Engineer: The target is a pentapeptide repeat-containing protein from Cyanophyceae: MNENTDQSRSFTVGDVGGDFKPIGSAMMSDNVQISGTVAESINQLPASPDPTKPGIKELLSQLIEAISTSSDLNDEDKAEALDQVKILAEVGNNPNDEAMKKKAKTAIKILKGTVSGLPNVAKLADSCSKLLPLITNLLGL

The starting minibinder is: SERRRRLRRMEALVDAIIALASDDEREDVDYLERAFDAYERAVLGDAPEDEIRRYRSRYLFILEALFENAEDELDAREYDSMKAALDEERRALR

Predicted complex (target, then binder):
């Protein structure tokens, strides 16, 4: 098992670079890099001002987790979906930018498309059906 | 075949809507092109219907978003024609 995942071709010297951001980098480096970039965009978001209600930071974090752990998407589809979540996070950091809002509306549609072919019982489809309306509302889309 | 005739018809619609997209939508156009290419490969490769349906739904969501963004670029006849084609393709997903 470790040999199949060890296709680094003996040049993984850089994996000890002392960067202890989200641990996902050890599992799938290309997809992890995309996830790490999305995590950085989310870390910039303000925490919910009401501790009893999840804010945009918490909802997007839940969406990332659902996408990243999905057994129903291949790696390419996960990477594309995480790119869309990054766009939503950027709009959250720039809430008065109308051009970014337009891009976020498209990102929501892309995410809906990604899950629309999944079985209704798929965990990711259920998560998106609950999370996307809340995210849309909080971003003012 | 019916699948191939539908593919050619939708390719023309995709090209028409891409031509309306603004420069700041280039990344979204790229996503649409990749999604439609995946749909095309599935149709031409005679993939299972559930796989073709998934790819069709995926590109349609993107295409609809770009169509809505381009609404102000269309006269009423063009809008109605494209909207009808999109609605017909959406109904076929059922």
């Amino acid at each position: 098992m470790n040999e199949n995942t060890d296709q680094s071709r003996s040049f993984t010297v850089g994996d000890v670079g002392g960067d202890f951001k989200p641990i996902g980098s050890a599992m799938m480096s290309d997809n992890v890099q995309i996830s790490g970039t999305v995590a950085e965009s989310i870390n910039q978001l303000p925490a919910s001002p009401d501790p009893t209600k999840p804010g945009i930071k918490e909802l997007l974090s839940q969406l990332i987790e659902a996408i990243s752990t999905s057994s129903d998407l291949n790696d390419e589809d996960k990477a594309e979906a995480l790119d869309q979540v990054k766009i939503l996070a950027e709009v959250g950091n720039n809430p008065n930018d109308e051009a970014m809002k337009k891009k976020a509306k498209t990102a929501i549609k892309i995410l809906k498309g990604t899950v629309s072919g999944l079985p209704n019982v798929a965990k990711l489809a259920d998560s998106c059906s609950k999370l996307l309306p809340l995210i849309t509302n909080l971003l003012g889309l | 075949s019916e699948r191939r005739r539908r593919l050619r018809r939708m390719e023309a619609l995709v090209d028409a809507i891409i031509a309306l997209a603004s420069d700041d939508e280039r990344e979204d156009v790229d996503y649409l092109e990749r999604a439609f290419d995946a749909y095309e490969r599935a149709v031409l490769g005679d993939a299972p219907e559930d796989e073709i349906r998934r790819y069709r739904s995926r590109y349609l969501f993107i295409l609809e978003a770009l169509f809505e963004n381009a609404e102000d670029e269309l006269d009423a006849r063009e809008y109605d024609s494209m909207k009808a084609a999109l609605d017909e393709e959406r109904r076929a997903l059922r």

Analyst: All structures and binding changes discussed here are computed predictions, not laboratory measurements.

Engineer: Binder Glu64, in helix 3, only grazes target Lys109. Is Glu64Asp enhancing, neutral or detrimental for affinity?

Analyst: Enhancing, by prediction, so this variant becomes the template. Asp64 forms a salt bridge with Lys109, and binder Ser57 gains a hydrogen bond to the backbone of target Gly113. The shorter side chain probably holds its charge in a better position.

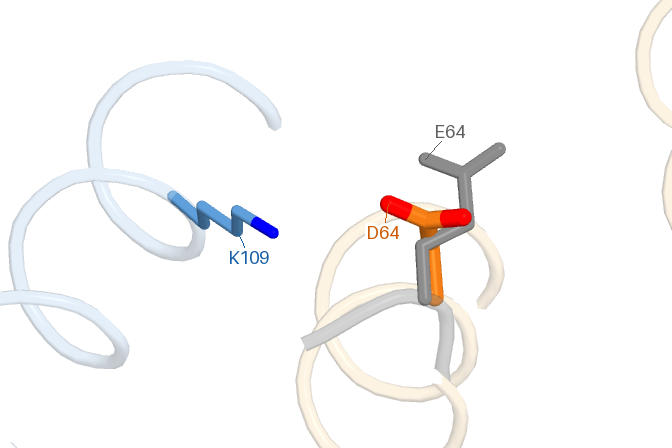
Glu64Asp beside target Lys109, with the old side chain gray, the new one orange and target residues blue. Throughout, dashed lines are the polar contacts of just the one model drawn; the text goes by what most predictions agree on, which may be fewer bonds.

Engineer: Binder Asp15, in helix 1, has no stable target contact, while Ile62, in helix 3, rests against target Ile110. How does Asp15Glu/Ile62Tyr bind compared with the template?

Analyst: About equally in the model, so the template stays. Glu15 makes no lasting contact. Tyr62 meets target Ile110 and Gly113 and hydrogen-bonds to Thr114, but the binder shifts and its residues 22, 24 and 25 lose contacts with target Lys102. Gains and losses may cancel.

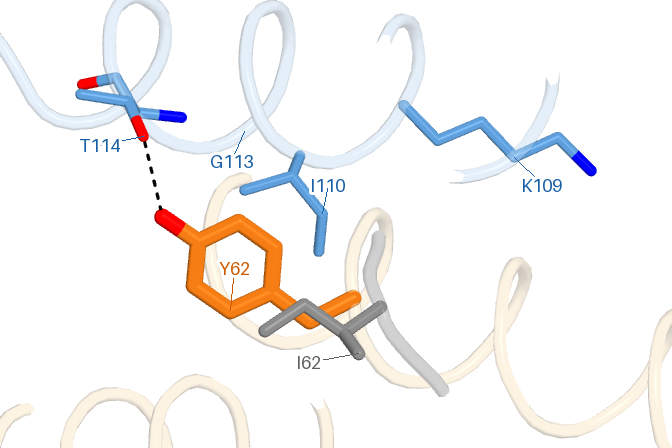
Ile62Tyr with target Ile110, Gly113 and Thr114.

Engineer: Binder Asp28, in helix 2, lies against target Thr106, and Ser57, in helix 3, hydrogen-bonds to target Gly113 and Ser116. Does Asp28Leu/Ser57Ala improve affinity?

Analyst: No, predicted affinity is steady and the template is unchanged. Leu28 touches Thr106 and target Lys109, while Ala57 bonds to Ser116 through backbone. The binder moves, apparently trading old contacts for comparable ones.

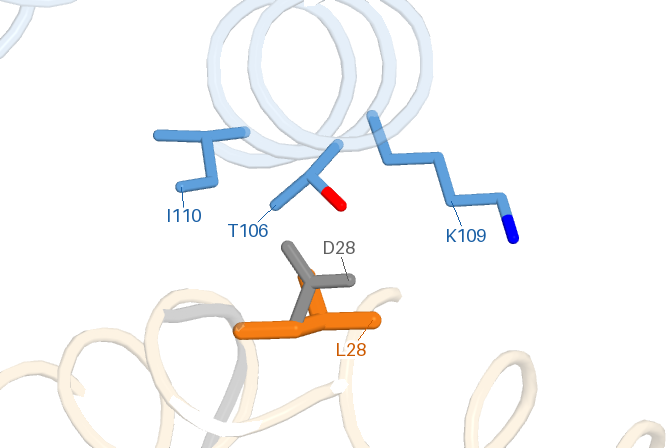
Asp28Leu near target Thr106 and Lys109, with the old binder laid onto the new pose.

Engineer: In binder helix 3, Arg58 forms a salt bridge with target Asp77, and Asn69 touches target Lys102 and hydrogen-bonds to Thr106. How would you classify Arg58Lys/Asn69Trp?

Analyst: Strongly detrimental in the prediction, and it is dropped. No reliable binding arrangement emerges, and this pair alone cannot show which substitution is responsible.

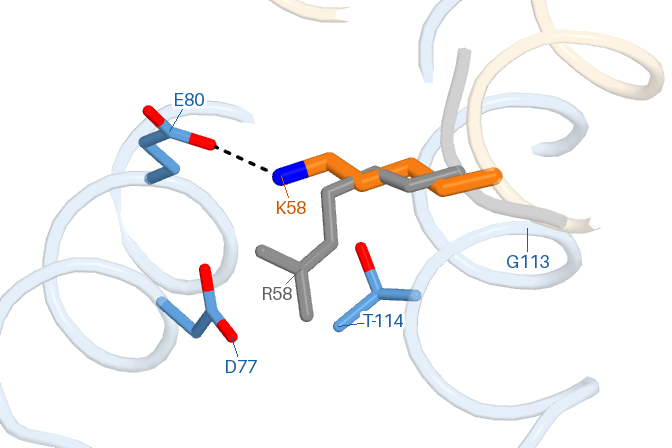
Arg58Lys with target Asp77, Glu80, Gly113 and Thr114.

Engineer: Binder Ile18, in helix 1, has no regular target contact. Phe61, in helix 3, covers target Lys109, Lys112, Gly113 and Ser116. How does Ile18Val/Phe61Gly compare?

Analyst: It is expected to bind more weakly, so we keep the template. Val18 stays out of contact, and Gly61 scarcely reaches Lys109 and Gly113. Losing the ring's broad packing surface is the likely cause, though it is not isolated.

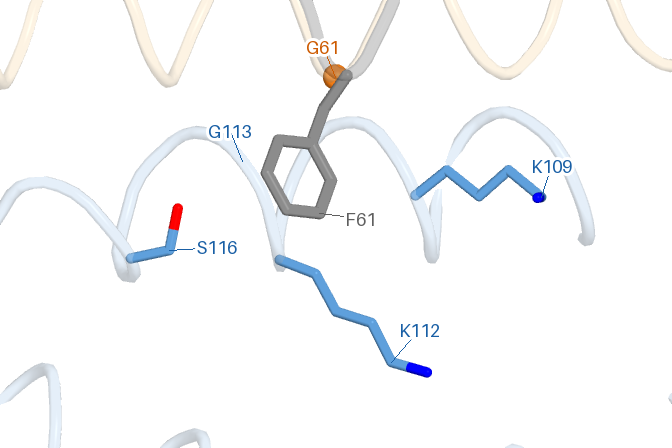
Phe61Gly against target Lys109, Lys112, Gly113 and Ser116.

Engineer: Does Asp15Glu alone, at that noncontacting binder position, improve affinity?

Analyst: No, computed affinity holds level, and it is not adopted. Glu15 keeps the same charge and still has no steady partner on the target.

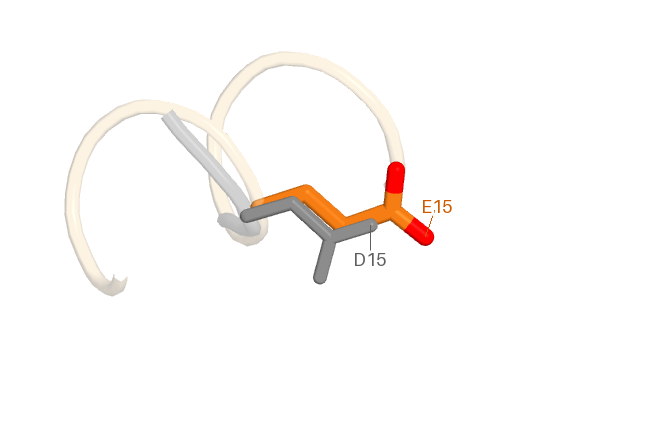
Asp15Glu, with no target residue close enough to draw.

Engineer: What is the effect of Asn69Trp alone, replacing the binder's contact with target Lys102 and Thr106?

Analyst: It is predicted to be severely detrimental and is discarded. The model cannot place the binder with confidence. Tryptophan probably crowds a site suited to a small hydrogen-bonding amide, and it could by itself account for the result of Arg58Lys/Asn69Trp.

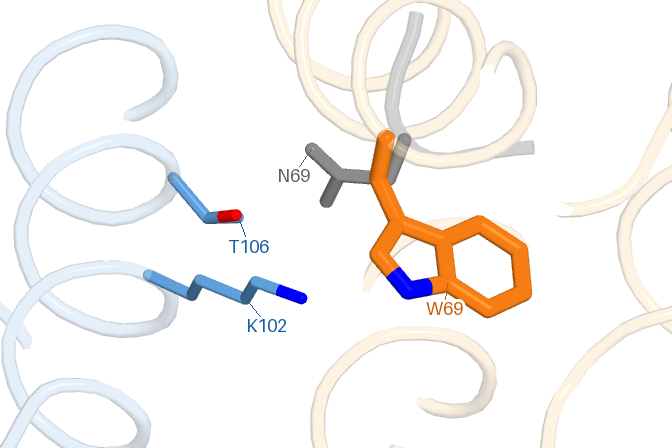
Asn69Trp beside target Lys102 and Thr106.

Engineer: Binder Ser57 hydrogen-bonds to target Ser116 and the Gly113 backbone. How does Ser57Thr bind relative to the template?

Analyst: Far more weakly in the model, so serine stays. Thr57 leans on Ser116 without those hydrogen bonds, and binder contacts with target Lys102 are lost too. Since alanine was tolerated alongside Asp28Leu, threonine's branching may matter more than the missing bonds.

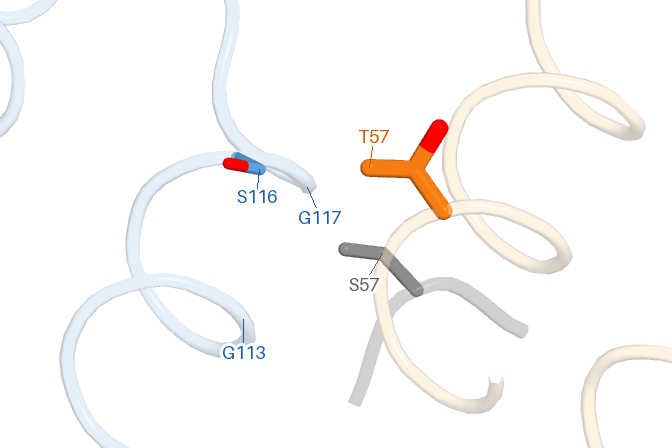
Ser57Thr with target Gly113, Ser116 and Gly117.

Engineer: Binder Asp30, in helix 2, has no persistent target contact, and Arg58 pairs with target Asp77. Does Asp30Arg/Arg58Lys improve affinity?

Analyst: Yes, predicted affinity improves, making this the template. Arg30 has no steady partner. Lys58 keeps the Asp77 salt bridge, touches target Gly113 and Thr114, and makes a backbone hydrogen bond with Ser116.

The binder shifts, giving up contacts with target Lys102, while binder Tyr31 bonds to target Asp83 and binder Arg34 reaches target Glu76. The new seating may explain the gain, but neither substitution can be credited alone.

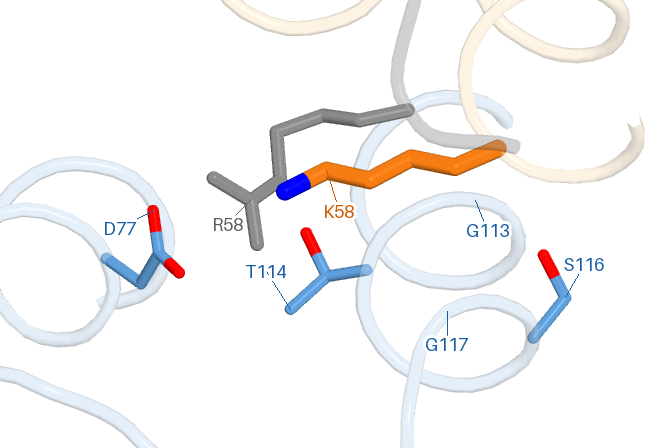
Arg58Lys with target Asp77, Gly113, Thr114 and Ser116.

Engineer: On this template, binder Asp15 still lacks a partner and Ile62 still meets target Ile110. How do you classify Asp15Glu/Ile62Tyr now?

Analyst: Enhancing, according to the model, and both are carried into the template. Tyr62 again packs against target Ile110 and Gly113 and hydrogen-bonds to Thr114, while binder Arg54 gains a bond to the backbone of target Gly117.

Tyrosine is the likelier contributor, since Glu15 makes no contact and was neutral alone on the earlier template. The binder has already shifted, which may let it accept the ring without the earlier trade-off.

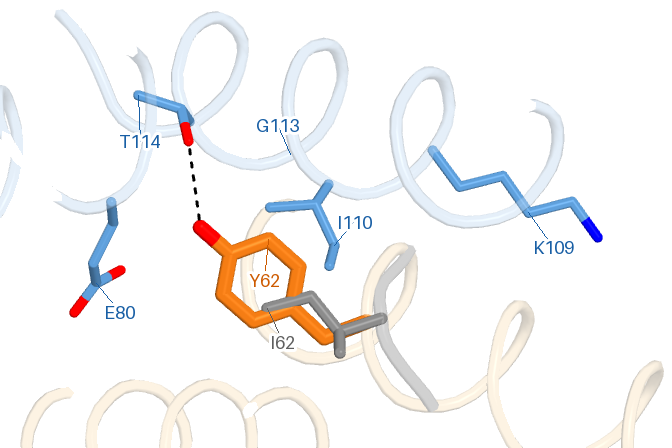
Ile62Tyr among target Glu80, Ile110, Gly113 and Thr114.

Engineer: Binder Asn69 still contacts target Lys102 and Thr106. How does Asn69Trp bind in this background?

Analyst: Much more weakly, by prediction, so Asn69 remains. Again there is no trustworthy placement, suggesting that the shift has made no room for tryptophan.

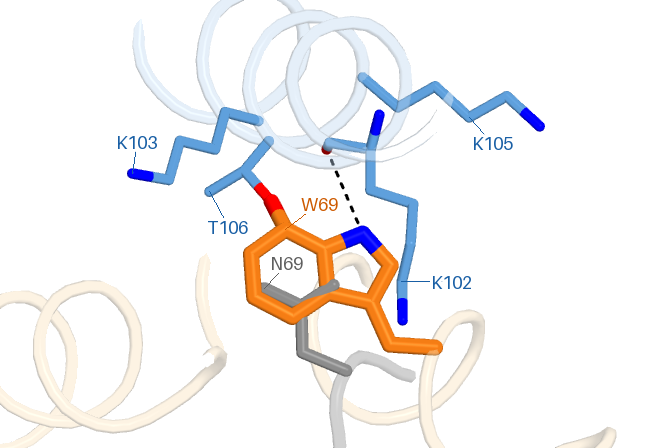
Asn69Trp near target Lys102, Lys103 and Thr106.

Engineer: Binder Asp28 now only brushes target Thr106 and Ile110. Does Asp28Leu improve affinity?

Analyst: No, modelled affinity drops sharply, and it is rejected. Leu28 packs against both, but binder Tyr31 loses Ile110 and binder Arg34 loses target Glu76 and Asp77, despite new salt bridges elsewhere. Leucine may displace helix 2 in this pose, whereas the earlier template accommodated it together with Ser57Ala.

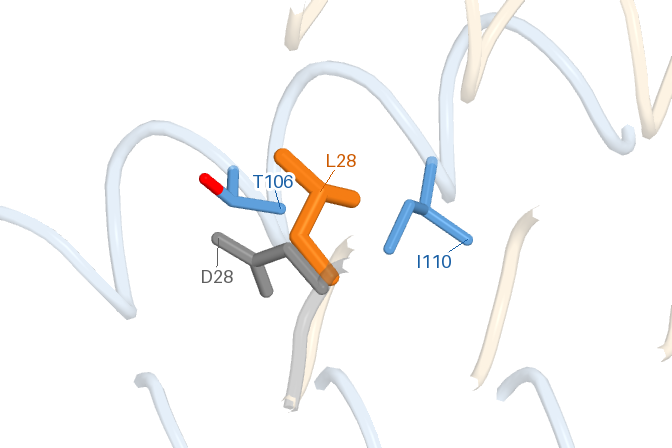
Asp28Leu with target Thr106 and Ile110, the old binder laid onto the new pose.

Engineer: And what is the effect of Asp28Glu at that same lightly touching binder position?

Analyst: Neutral in the prediction, so Asp28 stays. Glu28 forms a salt bridge with target Lys103, and binder Glu68 gains one with target Lys109. Such pairs may add little if they remain exposed to water.

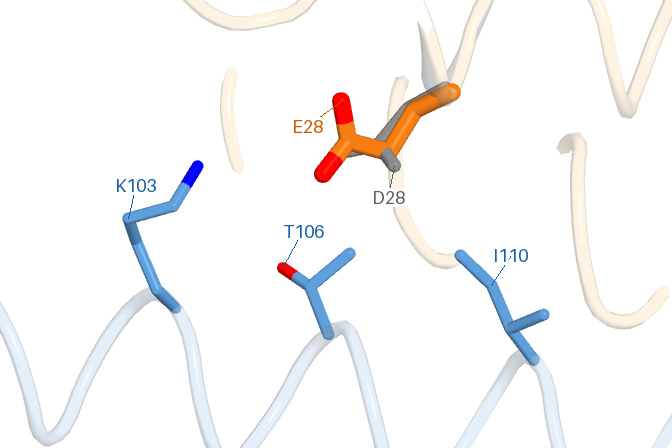
Asp28Glu with target Lys103, Thr106 and Ile110.

Engineer: Binder Ala65, in helix 3, nestles against target Thr106 and Lys109, and Asn69 bonds to that same threonine. How does Ala65Gly/Asn69Ser compare?

Analyst: It is expected to bind far more weakly and is set aside. No dependable complex appears. Glycine removes a packing methyl and can loosen a helix, while serine may not reach asparagine's partners. Either could be responsible.

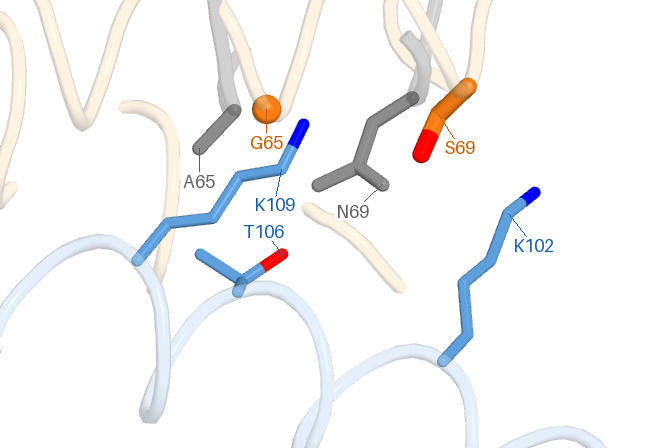
Ala65Gly/Asn69Ser beside target Lys102, Thr106 and Lys109.

Engineer: Binder Tyr31, in helix 2, lies against target Glu80 and Ile110 and hydrogen-bonds to Asp83. Ala65 meets target Thr106 and Lys109. Does Tyr31Gln/Ala65Asp improve affinity?

Analyst: No, predicted affinity falls steeply, and the template stands. The binder's placement becomes uncertain. Losing the aromatic ring or forcing a charge into alanine's close packing could each explain it.

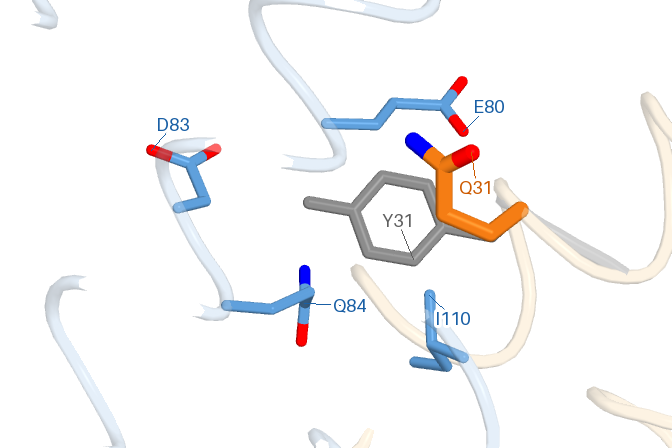
Tyr31Gln near target Glu80, Asp83 and Ile110, with the variant laid onto the earlier design's pose.

Engineer: Binder Arg54, in helix 3, runs along target Gly117, Leu118 and Pro119 and bonds to the Gly117 backbone. Where does Arg54Tyr fall?

Analyst: Strongly detrimental, as computed, so arginine is retained. Tyr54 touches Gly117 and Leu118 and hydrogen-bonds to target Asp77, but loses Pro119 and the backbone bond. Binder Arg34 also loses its salt bridge to Asp77. A rigid ring probably follows this helix end and loop less well than flexible arginine.

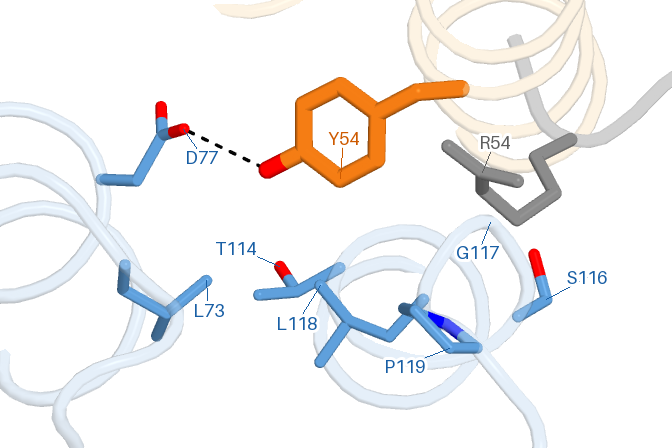
Arg54Tyr with target Asp77, Gly117, Leu118 and Pro119.

Engineer: Binder Lys58 pairs with target Asp77 and touches Gly113, while binder Asp64 pairs with target Lys109. How does Lys58Asn/Asp64Pro bind?

Analyst: Far more weakly in the model, with no credible docking, so it is dropped. Both substitutions remove a salt-bridging charge, and proline probably disrupts helix 3. Their effects cannot be separated.

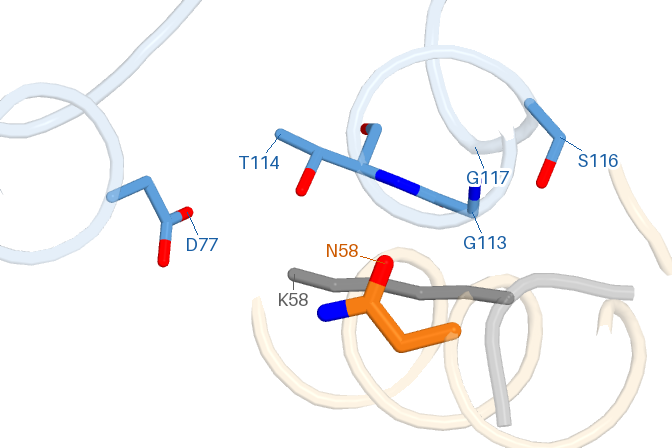
Lys58Asn near target Asp77, Gly113 and Thr114.

Engineer: Binder Ala92, in helix 4, has no consistent target contact. Does Ala92Ser improve affinity?

Analyst: No, expected affinity is steady, and the template is kept. Ser92 also lies away from the target. Binder Tyr62 picks up a contact with target Glu80, without evident benefit.

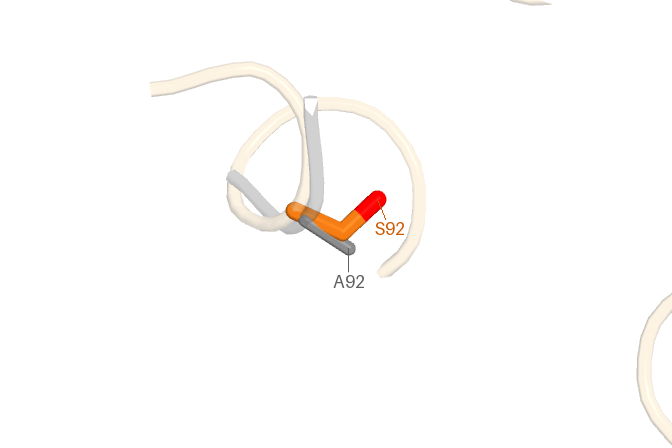
Ala92Ser, with no target residue near enough to show.

Engineer: Binder Asp28 skims target Thr106 and Ile110, and Ala65 sits against target Thr106 and Lys109. How would you classify Asp28Glu/Ala65Val?

Analyst: Severely detrimental by prediction, so it is not kept. Both new residues have much the same contacts as the old ones, but binder Asn69 loses target Lys102 and Thr106. Asp28Glu alone was neutral on this template, which points to valine, whose bulk may lift that end of the helix away.

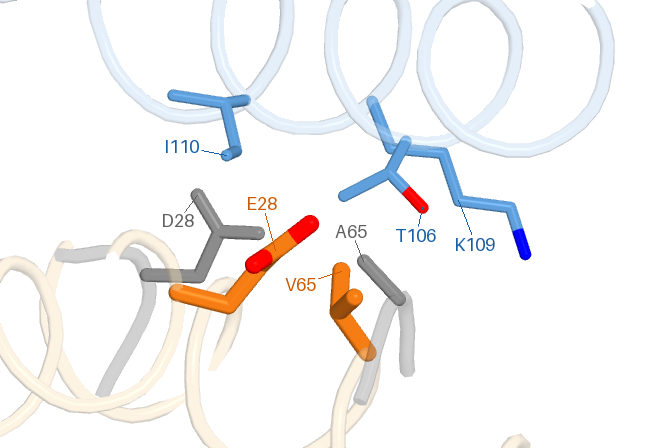
Asp28Glu/Ala65Val with target Thr106, Lys109 and Ile110.

Engineer: Which design is best overall?

Analyst: The one carrying Asp15Glu/Asp30Arg/Arg58Lys/Ile62Tyr/Glu64Asp. It is predicted to bind far better than the start, with a confidently modelled interface. Its sequence is: SERRRRLRRMEALVEAIIALASDDEREDVRYLERAFDAYERAVLGDAPEDEIRRYRSKYLFYLDALFENAEDELDAREYDSMKAALDEERRALR

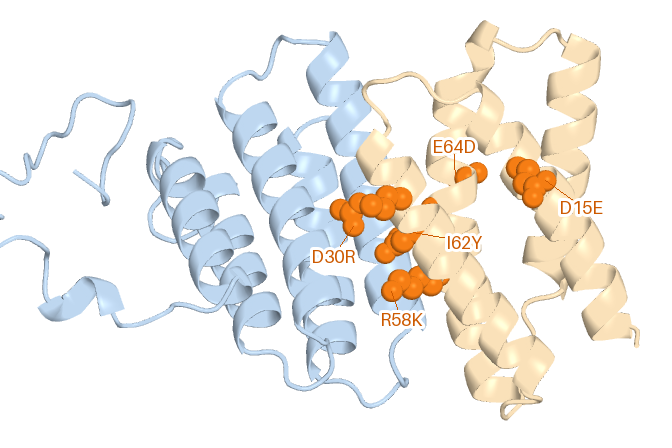
The final complex, with the target pale blue, the binder pale orange and side chains that differ from the start as orange spheres.

Engineer: What does this target want from a binder?

Analyst: The predictions favor an interface carried by binder helices 2 and 3, with aromatic rings at its center. Binder Tyr31 lies over target Glu80 and Ile110 and bonds to Asp83. Binder Phe61 covers target Lys112, Gly113 and Ser116. Binder Tyr62, in the shifted pose, meets target Ile110 and Gly113 and bonds to Thr114.

Around these, they favor complementary charges: binder Arg34 and Lys58 facing the target's acidic patch of Glu76, Asp77 and Glu80, and binder Asp64 facing target Lys109. They also favor a flexible binder Arg54 along target Gly117 to Pro119, and small binder residues in the tight spots: Ser57 at target Ser116, and Ala65 and Asn69 at target Thr106.

They argue against branching at binder position 57 or 65, tryptophan at 69, tyrosine at 54 and, in the final pose, leucine at 28. Variants that strip an aromatic ring or put proline in helix 3 also fare poorly, though only in combination with other substitutions. An added contact seems to help only when the neighboring ones survive, so a substitution that is neutral on one template deserves another look once the pose changes.